Reshaping a minibinder against a Novosphingobium chemotaxis receptor

The binder covers a long, almost entirely helical surface on a methyl-accepting chemotaxis receptor/sensory transducer from an unclassified Novosphingobium. The binder is 87 residues long and lays two helices against that surface. All structures and binding outcomes here are computed, and none has been checked by experiment.

Target sequence: MASEVKELADCTSGAAEEASQQIRVIQELTECSVAALRVIGKDIEELEATSVSIAAAVDQQSIAGQDLARSIDLAARSADDVTSNIEQVRETSLSTGAAASQVLTSSTELEQQAIMLKLQVDQFLQHVRTPDDNAQQSRQRVSHPEDLSELLVAG

Starting binder: GIIKKHKKDIKEIRKQAREAVKVNEKAKSHVDKLIKSVKTLAKATGGDERLKKIIKTLKTIKTSNEKEKKAFKNIDKIFEKPEKLLD

The predicted pose of the binder on its target:
């Protein structure tokens, strides 16, 4: 029973450490993606502003300029659509980062619980294997699973 | 007690990882929509070279989303063994 709890604590601690490494990768990728989207958003905003300026200038010209003005207007509306889609990707990318942070917090807390369990088991085994100077406890001590289980459940 | 809380916390982390896969899949779907709309803008502007570079960057972001999805799936799998030990 004590060895099974130690195996659980070791397995959980190892799993938490591996998950933390996966989380660092996710966080780095998310940060890079958000930064790239910010740059793309600025480039699209500049293109949209240029298209609006060109449309205004073309509006002063003859009927032959109307086809060009319609093409530029389509480009401006397409740029608005791109900007809206950038915000959607940005929001869901930030949601991915928030989920990663939540998993990291939960994993860190679980790792601390595993460490505490391991310490409590080690302390219990140390007292059983190295009897105290307390004469009243020099009798043969049965290492009973229920005793260890009560200590671990009492948490 | 501690063991019951431990089991509950492991199950919750696995649930969080599986939900994060769904959030990441939604993000990937939005990246696909974004690539499509930038391609439409590129046609409307006569194939602006800056927009082609932007499409390449967006495809890199799509690849990053796939890596994030796999990482969240790995986190779910990583906690399978400690969960099974709590039977």
């Amino acid at each position: 029973m004590a060895s099974e709890v130690k195996e659980l604590a070791d397995c959980t601690s190892g799993a938490a450490e591996e998950a933390s490494q996966q989380i660092r990768v996710i966080q780095e990728l998310t940060e890079c993606s958000v930064a790239a989207l910010r740059v793309i958003g600025k480039d699209i905003e500049e293109l949209e502003a240029t298209s609006v300026s060109i449309a205004a200038a073309v509006d002063q010209q003859s009927i032959a300029g109307q086809d060009l003005a319609r093409s530029i207007d389509l480009a401006a509306r397409s740029a608005d659509d791109v900007t809206s889609n950038i915000e959607q990707v940005r929001e869901t990318s930030l949601s991915t980062g928030a989920a990663a942070s939540q998993v990291l917090t939960s994993s860190t807390e679980l790792e601390q619980q595993a460490i505490m369990l391991k310490l409590q088991v080690d302390q219990f085994l140390q007292h059983v294997r190295t009897p105290d100077d307390n004469a009243q406890q020099s009798r043969q001590r049965v290492s009973h699973p229920e005793d260890l289980s009560e200590l671990l459940v009492a948490g | 007690g501690i063991i019951k809380k431990h089991k509950k916390d492991i199950k919750e982390i696995r649930k969080q990882a599986r939900e994060a896969v769904k959030v990441n899949e939604k993000a990937k779907s939005h990246v696909d929509k974004l690539i499509k709309s930038v391609k439409t803008l590129a046609k409307a502007t006569g194939g602006d070279e800056r927009l082609k570079k932007i499409i390449k960057t967006l495809k890199t972001i799509k690849t990053s989303n796939e890596k994030e999805k796999k990482a969240f799936k790995n986190i779910d799998k990583i906690f399978e063994k400690p969960e099974k030990l709590l039977d």

Every swap is made in the binder. Each variant is built from and compared with the working design, the best one so far, which at first is the starting binder.

Suppose H6R, L41A and E68L are introduced together. In the first helix, H6 lies against target L8, L110 and A114 and hydrogen-bonds to T12 and Q113, while L41 touches target L47, A75, S78, A79 and V82. In the second, E68 meets target I26 and L29 and hydrogen-bonds to T30. What happens to predicted binding?

Result: It probably weakens greatly, and the variant is dropped. No reliable bound structure emerges, so there are no new contacts to inspect. Changing three widely spaced contact sites at once may be too much, but no single swap can be blamed.

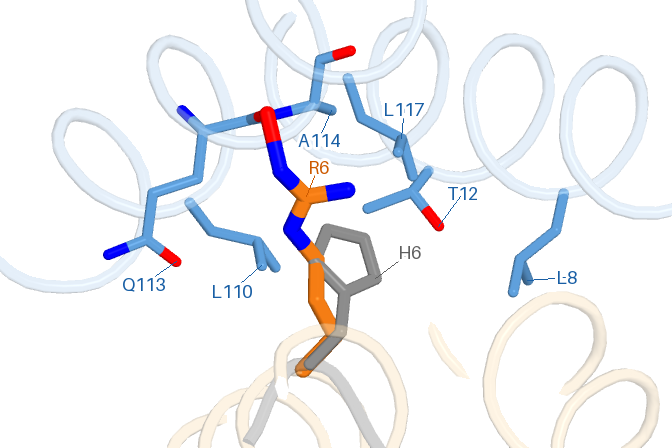
H6R beside target T12, L110 and Q113, with the old side chain gray, the new one orange and target residues blue. Here and below, any dashes link polar atoms that lie close in one sampled model; the discussion ignores those that don't recur across predictions.

Is the pair I2E and H6Q neutral for predicted binding? I2 rests on target L117 and G155, and H6 sits among target L8, T12, L110, Q113 and A114.

Result: No, it is predicted to be detrimental and is discarded. E2 trades its nonpolar contacts for a hydrogen bond to target Q120, and Q6 keeps only target L110. The lost packing probably outweighs the new bond, though either swap could be responsible.

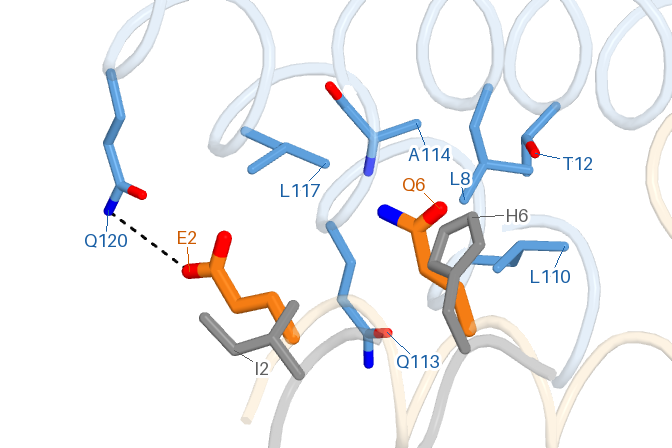
I2E and H6Q with target L8, T12, L110, Q113, L117 and Q120.

What would you expect H6M alone to do to binding? It removes the ring that hydrogen-bonds to target T12 and Q113.

Result: Probably nothing, so H6 stays. M6 lies against target T12, L110, Q113, A114 and L117, and its backbone hydrogen-bonds to Q113. A flexible, nonpolar side chain apparently covers this patch well enough to replace histidine.

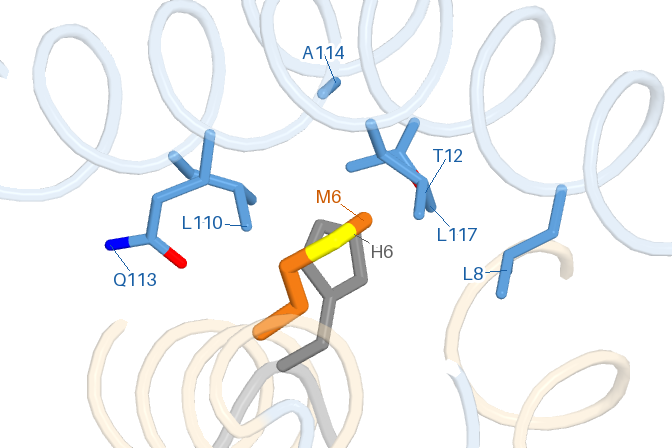
H6M with target T12, L110, Q113, A114 and L117.

Claim: A20Q makes a better predicted binder than the working design. A20, in the first helix, only grazes target A99. Agree or disagree?

Result: Agree, it is predicted to bind better, and A20Q is carried forward. Q20 rests on target A99 and hydrogen-bonds to T96. The longer side chain seems to span a gap that alanine leaves open. The gain comes even though binder Q16 loses its contacts with target Q102 and S106.

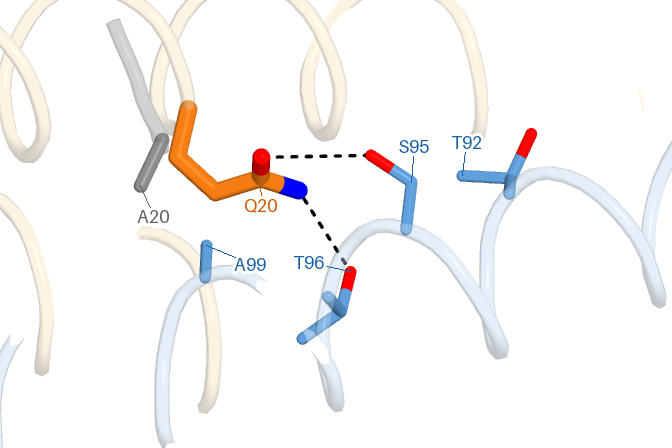
A20Q with target T92, S95, T96 and A99.

Suppose F79Q and K81Q are made late in the second helix, where F79 touches target A15, A19 and L110 and K81 touches target C11. How does predicted binding respond?

Result: It likely becomes much weaker, and neither swap is kept. Q81 still meets target C11, but Q79 hardly reaches the ring's former partners. Alanines and a leucine suit a broad nonpolar ring better than an amide, so F79Q is the likelier cause, although it is not tested alone.

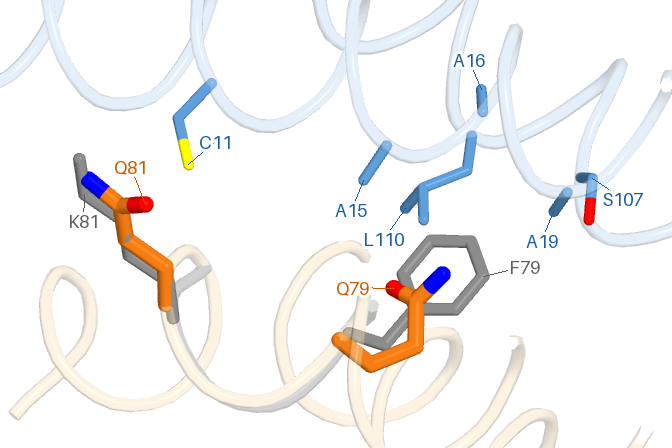
F79Q and K81Q with target C11, A15, A19 and L110.

Is V31S a neutral change in the model? V31, midway along the first helix, leans on target V89.

Result: Yes, it is predicted to be neutral, and V31 remains. S31 all but loses target V89, while binder Q16 and N24 gain hydrogen bonds to target Q102 and T96. Either the valine contact contributes little or those bonds offset its loss.

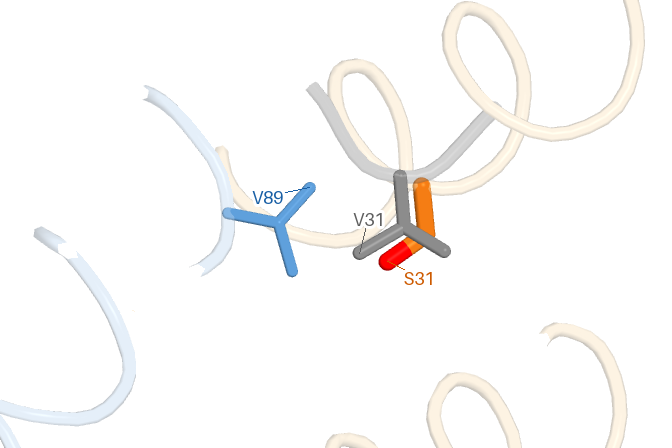
V31S beside target V89.

What do you expect S64N and F72W to do to binding, if anything? Both lie in the second helix, S64 against target L29 and F72 against target I26, T96, A99 and A100.

Result: They probably strengthen it, and both join the working design. N64 still touches target L29. W72 keeps the phenylalanine's partners and adds target I23 and V103. The larger ring plausibly fills this mostly nonpolar pocket between target helices more fully, but the asparagine may share the credit.

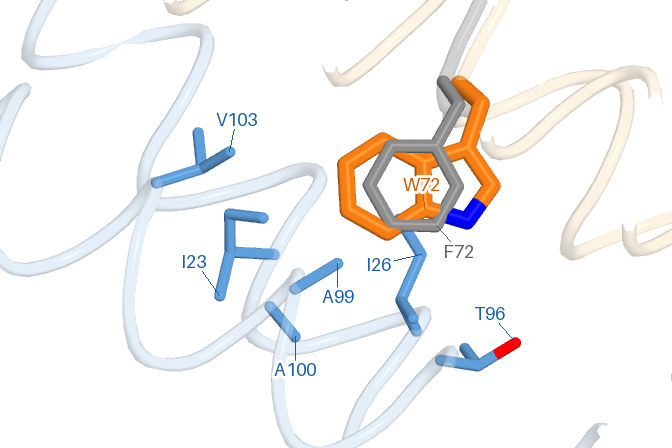
F72W with target I23, I26, T96, A99, A100 and V103.

Claim: combining L41I, T57N and L58A improves predicted binding. L41 contacts target L47, A75, S78 and A79, while T57 and L58, in the second helix, both touch target I40. Agree or disagree?

Result: Agree, the variant is modelled to bind better, and all three swaps are kept. I41 and N57 retain their predecessors' partners, and A58 nearly loses target I40. Elsewhere, binder T40 picks up target L74, and binder H30 moves its hydrogen bond from target Q88 to N85. The helices may settle differently, but the contacts do not clearly explain the gain.

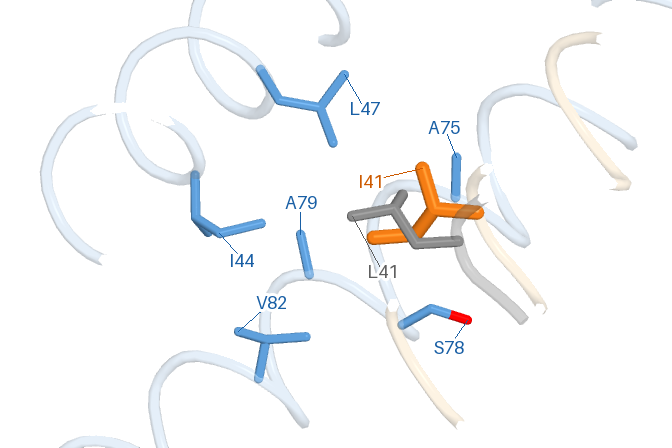
L41I with target I44, L47, A75, S78, A79 and V82.

Suppose T40S and E68D are introduced. Binder T40 touches target L74 and S78, and E68 lies on target L29 while hydrogen-bonding to the side chain and backbone of T30. What happens to predicted binding?

Result: There is probably little change, so the working design stands. S40 merely brushes target S78. The shorter D68 keeps target L29 but loses the bonds to T30, which suggests that they are dispensable here.

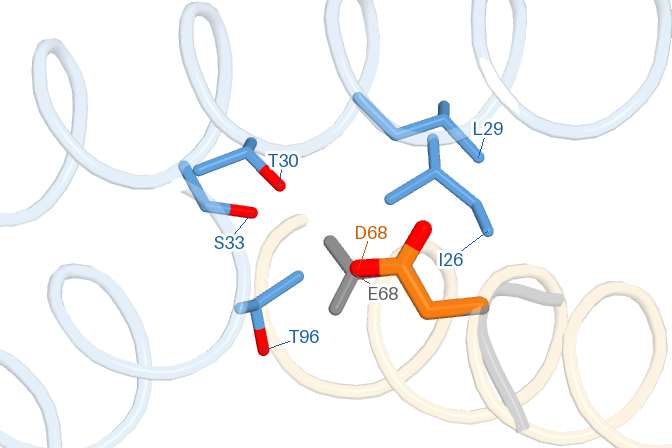
E68D with target I26, L29, T30, S33 and T96.

Is I10V neutral as far as predicted binding goes? I10, early in the first helix, rests on target L110.

Result: Yes, the prediction is about the same, and I10 stays. V10 also reaches target L110, so isoleucine's extra carbon appears unnecessary.

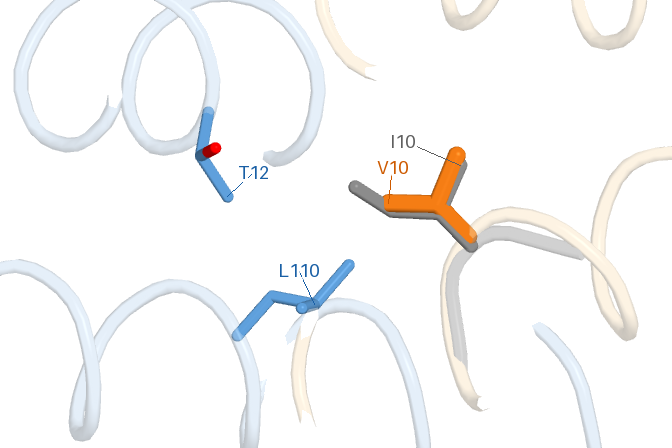
I10V with target T12 and L110.

What effect would you expect from Q16L with I78L? Q16 touches target Q102 and V103 and hydrogen-bonds to Q102, while I78 lies on target A15 and E18.

Result: Probably none on binding, and the pair is set aside. L16 keeps both neighbours without the hydrogen bond, and L78 adds target A19 to the isoleucine's partners. Similarly sized side chains seem to serve about equally well, unless a gain and a loss cancel.

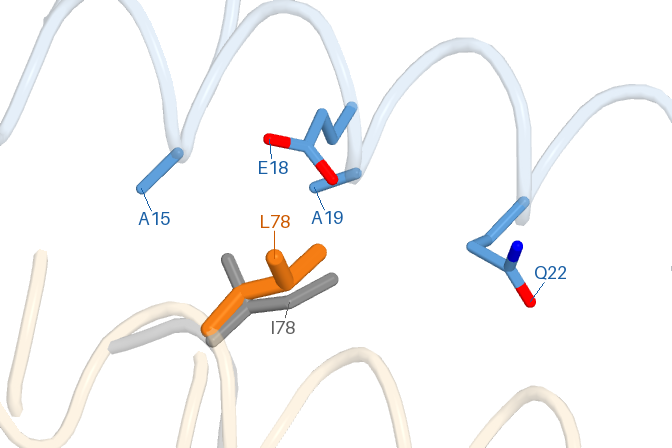
I78L with target A15, E18, A19 and Q22.

Claim: the W72S variant is a better predicted binder than the working design. W72 sits among target I23, I26, A99, A100 and V103. Agree or disagree?

Result: Disagree; it is predicted to bind far worse, and W72 is retained. S72 only skims target I26 and reaches none of the others. A small polar side chain presumably leaves the nonpolar pocket unfilled. This swap comes alone, so it shows directly that the position matters, and it fits the earlier gain by the variant carrying F72W.

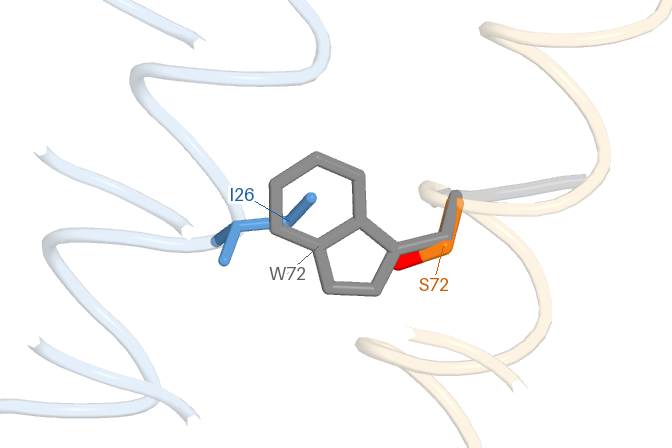
W72S beside target I26, with the old binder superimposed on the new pose.

Suppose I41L and A44G are made near the end of the first helix. I41 touches target L47, A75, S78 and A79, and A44 touches target L74. How does predicted binding change?

Result: Probably very little, and neither is adopted. L41 keeps only target A75 and S78, and G44 makes no lasting contact. Since leucine returns without evident cost, L41I alone seems unlikely to explain the earlier three-swap gain, though A44G complicates the comparison.

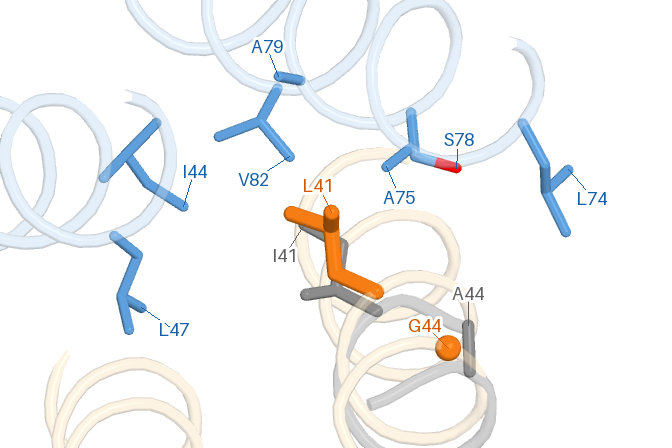
I41L and A44G with target L47, L74, A75, S78 and A79.

Are H6M and Q20E together neutral in the model? H6 now touches target T12, L110 and Q113, while Q20 rests on target A99 and hydrogen-bonds to S95 and T96.

Result: Yes, predicted binding is about equal, and the working design is unchanged. M6 again covers the histidine's patch and adds target L117. E20 preserves both hydrogen bonds and the A99 contact. Glutamate matches glutamine in length and can also accept bonds from hydroxyls, so reach likely matters more than charge here.

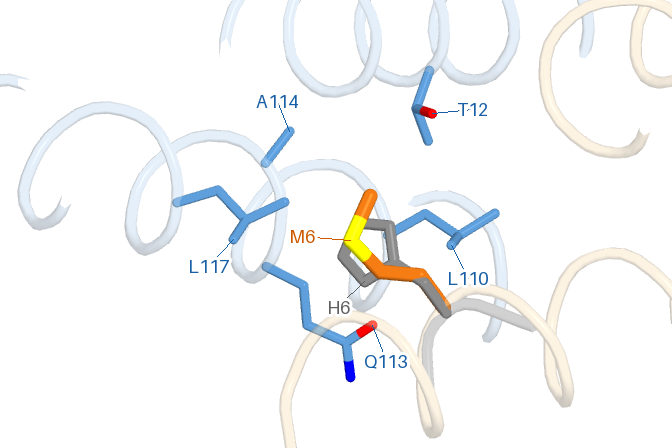
H6M with target T12, L110, Q113, A114 and L117.

What would you expect I41T and E68Q to do to binding? I41 lies among target L47, A75, S78 and A79, and E68 touches target L29 and hydrogen-bonds to T30.

Result: Probably nothing, so they are left out. T41 keeps target A75 and hydrogen-bonds to S78, perhaps making up for lost packing. Q68 holds target L29 and bonds to T30 and the backbone of I26. Position 68 apparently needs no negative charge.

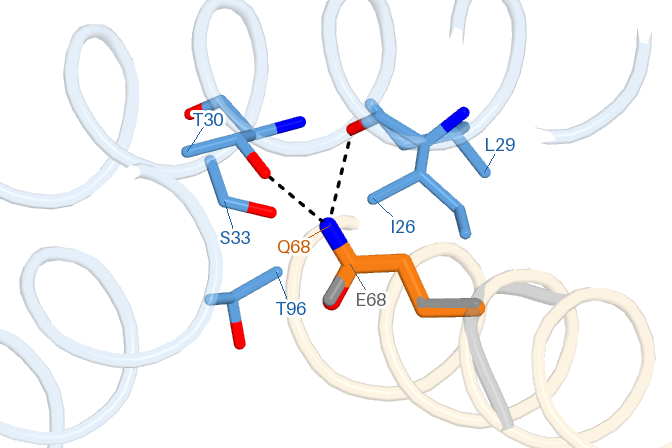
E68Q with target I26, L29, T30, S33 and T96.

Claim: E49P gives a better predicted binder. E49, near the start of the second helix, has no persistent contact with the target. Agree or disagree?

Result: Disagree; predicted binding is about equal, and E49 stays. P49 makes no lasting contact either. Proline often disrupts a helix but is usually tolerated in its first turn, which may explain the lack of effect.

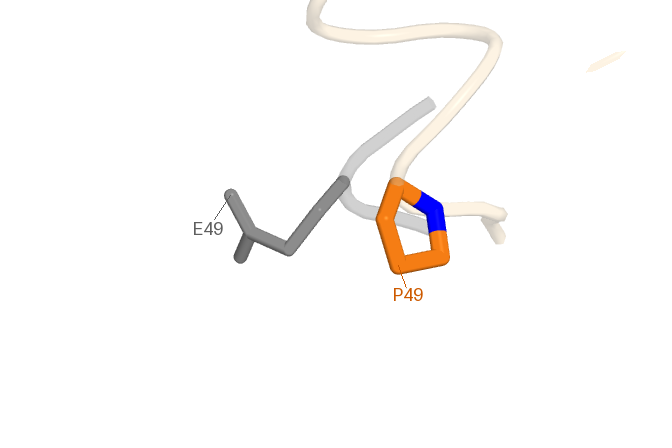
E49P, with no target residue near enough to be drawn.

The best design overall carries A20Q, L41I, T57N, L58A, S64N and F72W. It is predicted to bind far better than the starting binder, and its interface is modelled with confidence.

Final binder: GIIKKHKKDIKEIRKQAREQVKVNEKAKSHVDKLIKSVKTIAKATGGDERLKKIIKNAKTIKTNNEKEKKAWKNIDKIFEKPEKLLD

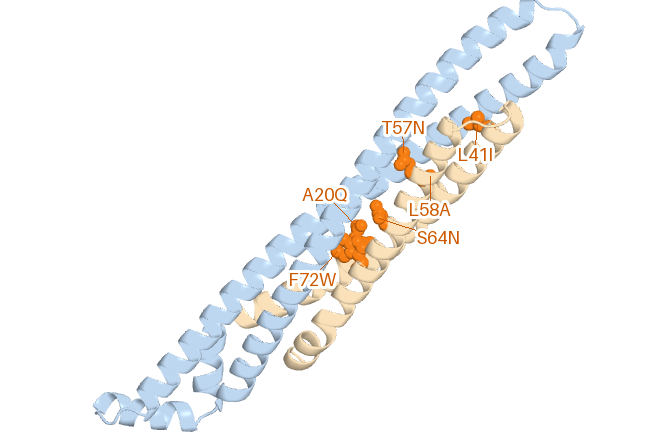
The final complex, with the target pale blue, the binder pale orange and side chains that differ from the start shown as orange spheres.

The predictions favor, most clearly, a large aromatic side chain at binder position 72, filling the pocket of target I23, I26, A99, A100 and V103. They also favor glutamine or glutamate at binder position 20, long enough to hydrogen-bond to target S95 and T96. With less certainty, since the evidence comes from combined swaps, they favor phenylalanine at 79 against target A15, A19 and L110, a nonpolar residue at 2 near target L117, and histidine or methionine at 6 over target T12, L110 and Q113.

Other binder positions appear more forgiving: 41 accepts isoleucine, leucine or threonine, 68 accepts glutamate, aspartate or glutamine, and 10, 16, 31 and 78 tolerate the swaps tried. The predictions argue against the combination of H6R, L41A and E68L, against pairing I2E with H6Q, and above all against replacing the rings at 72 or 79 with smaller polar side chains.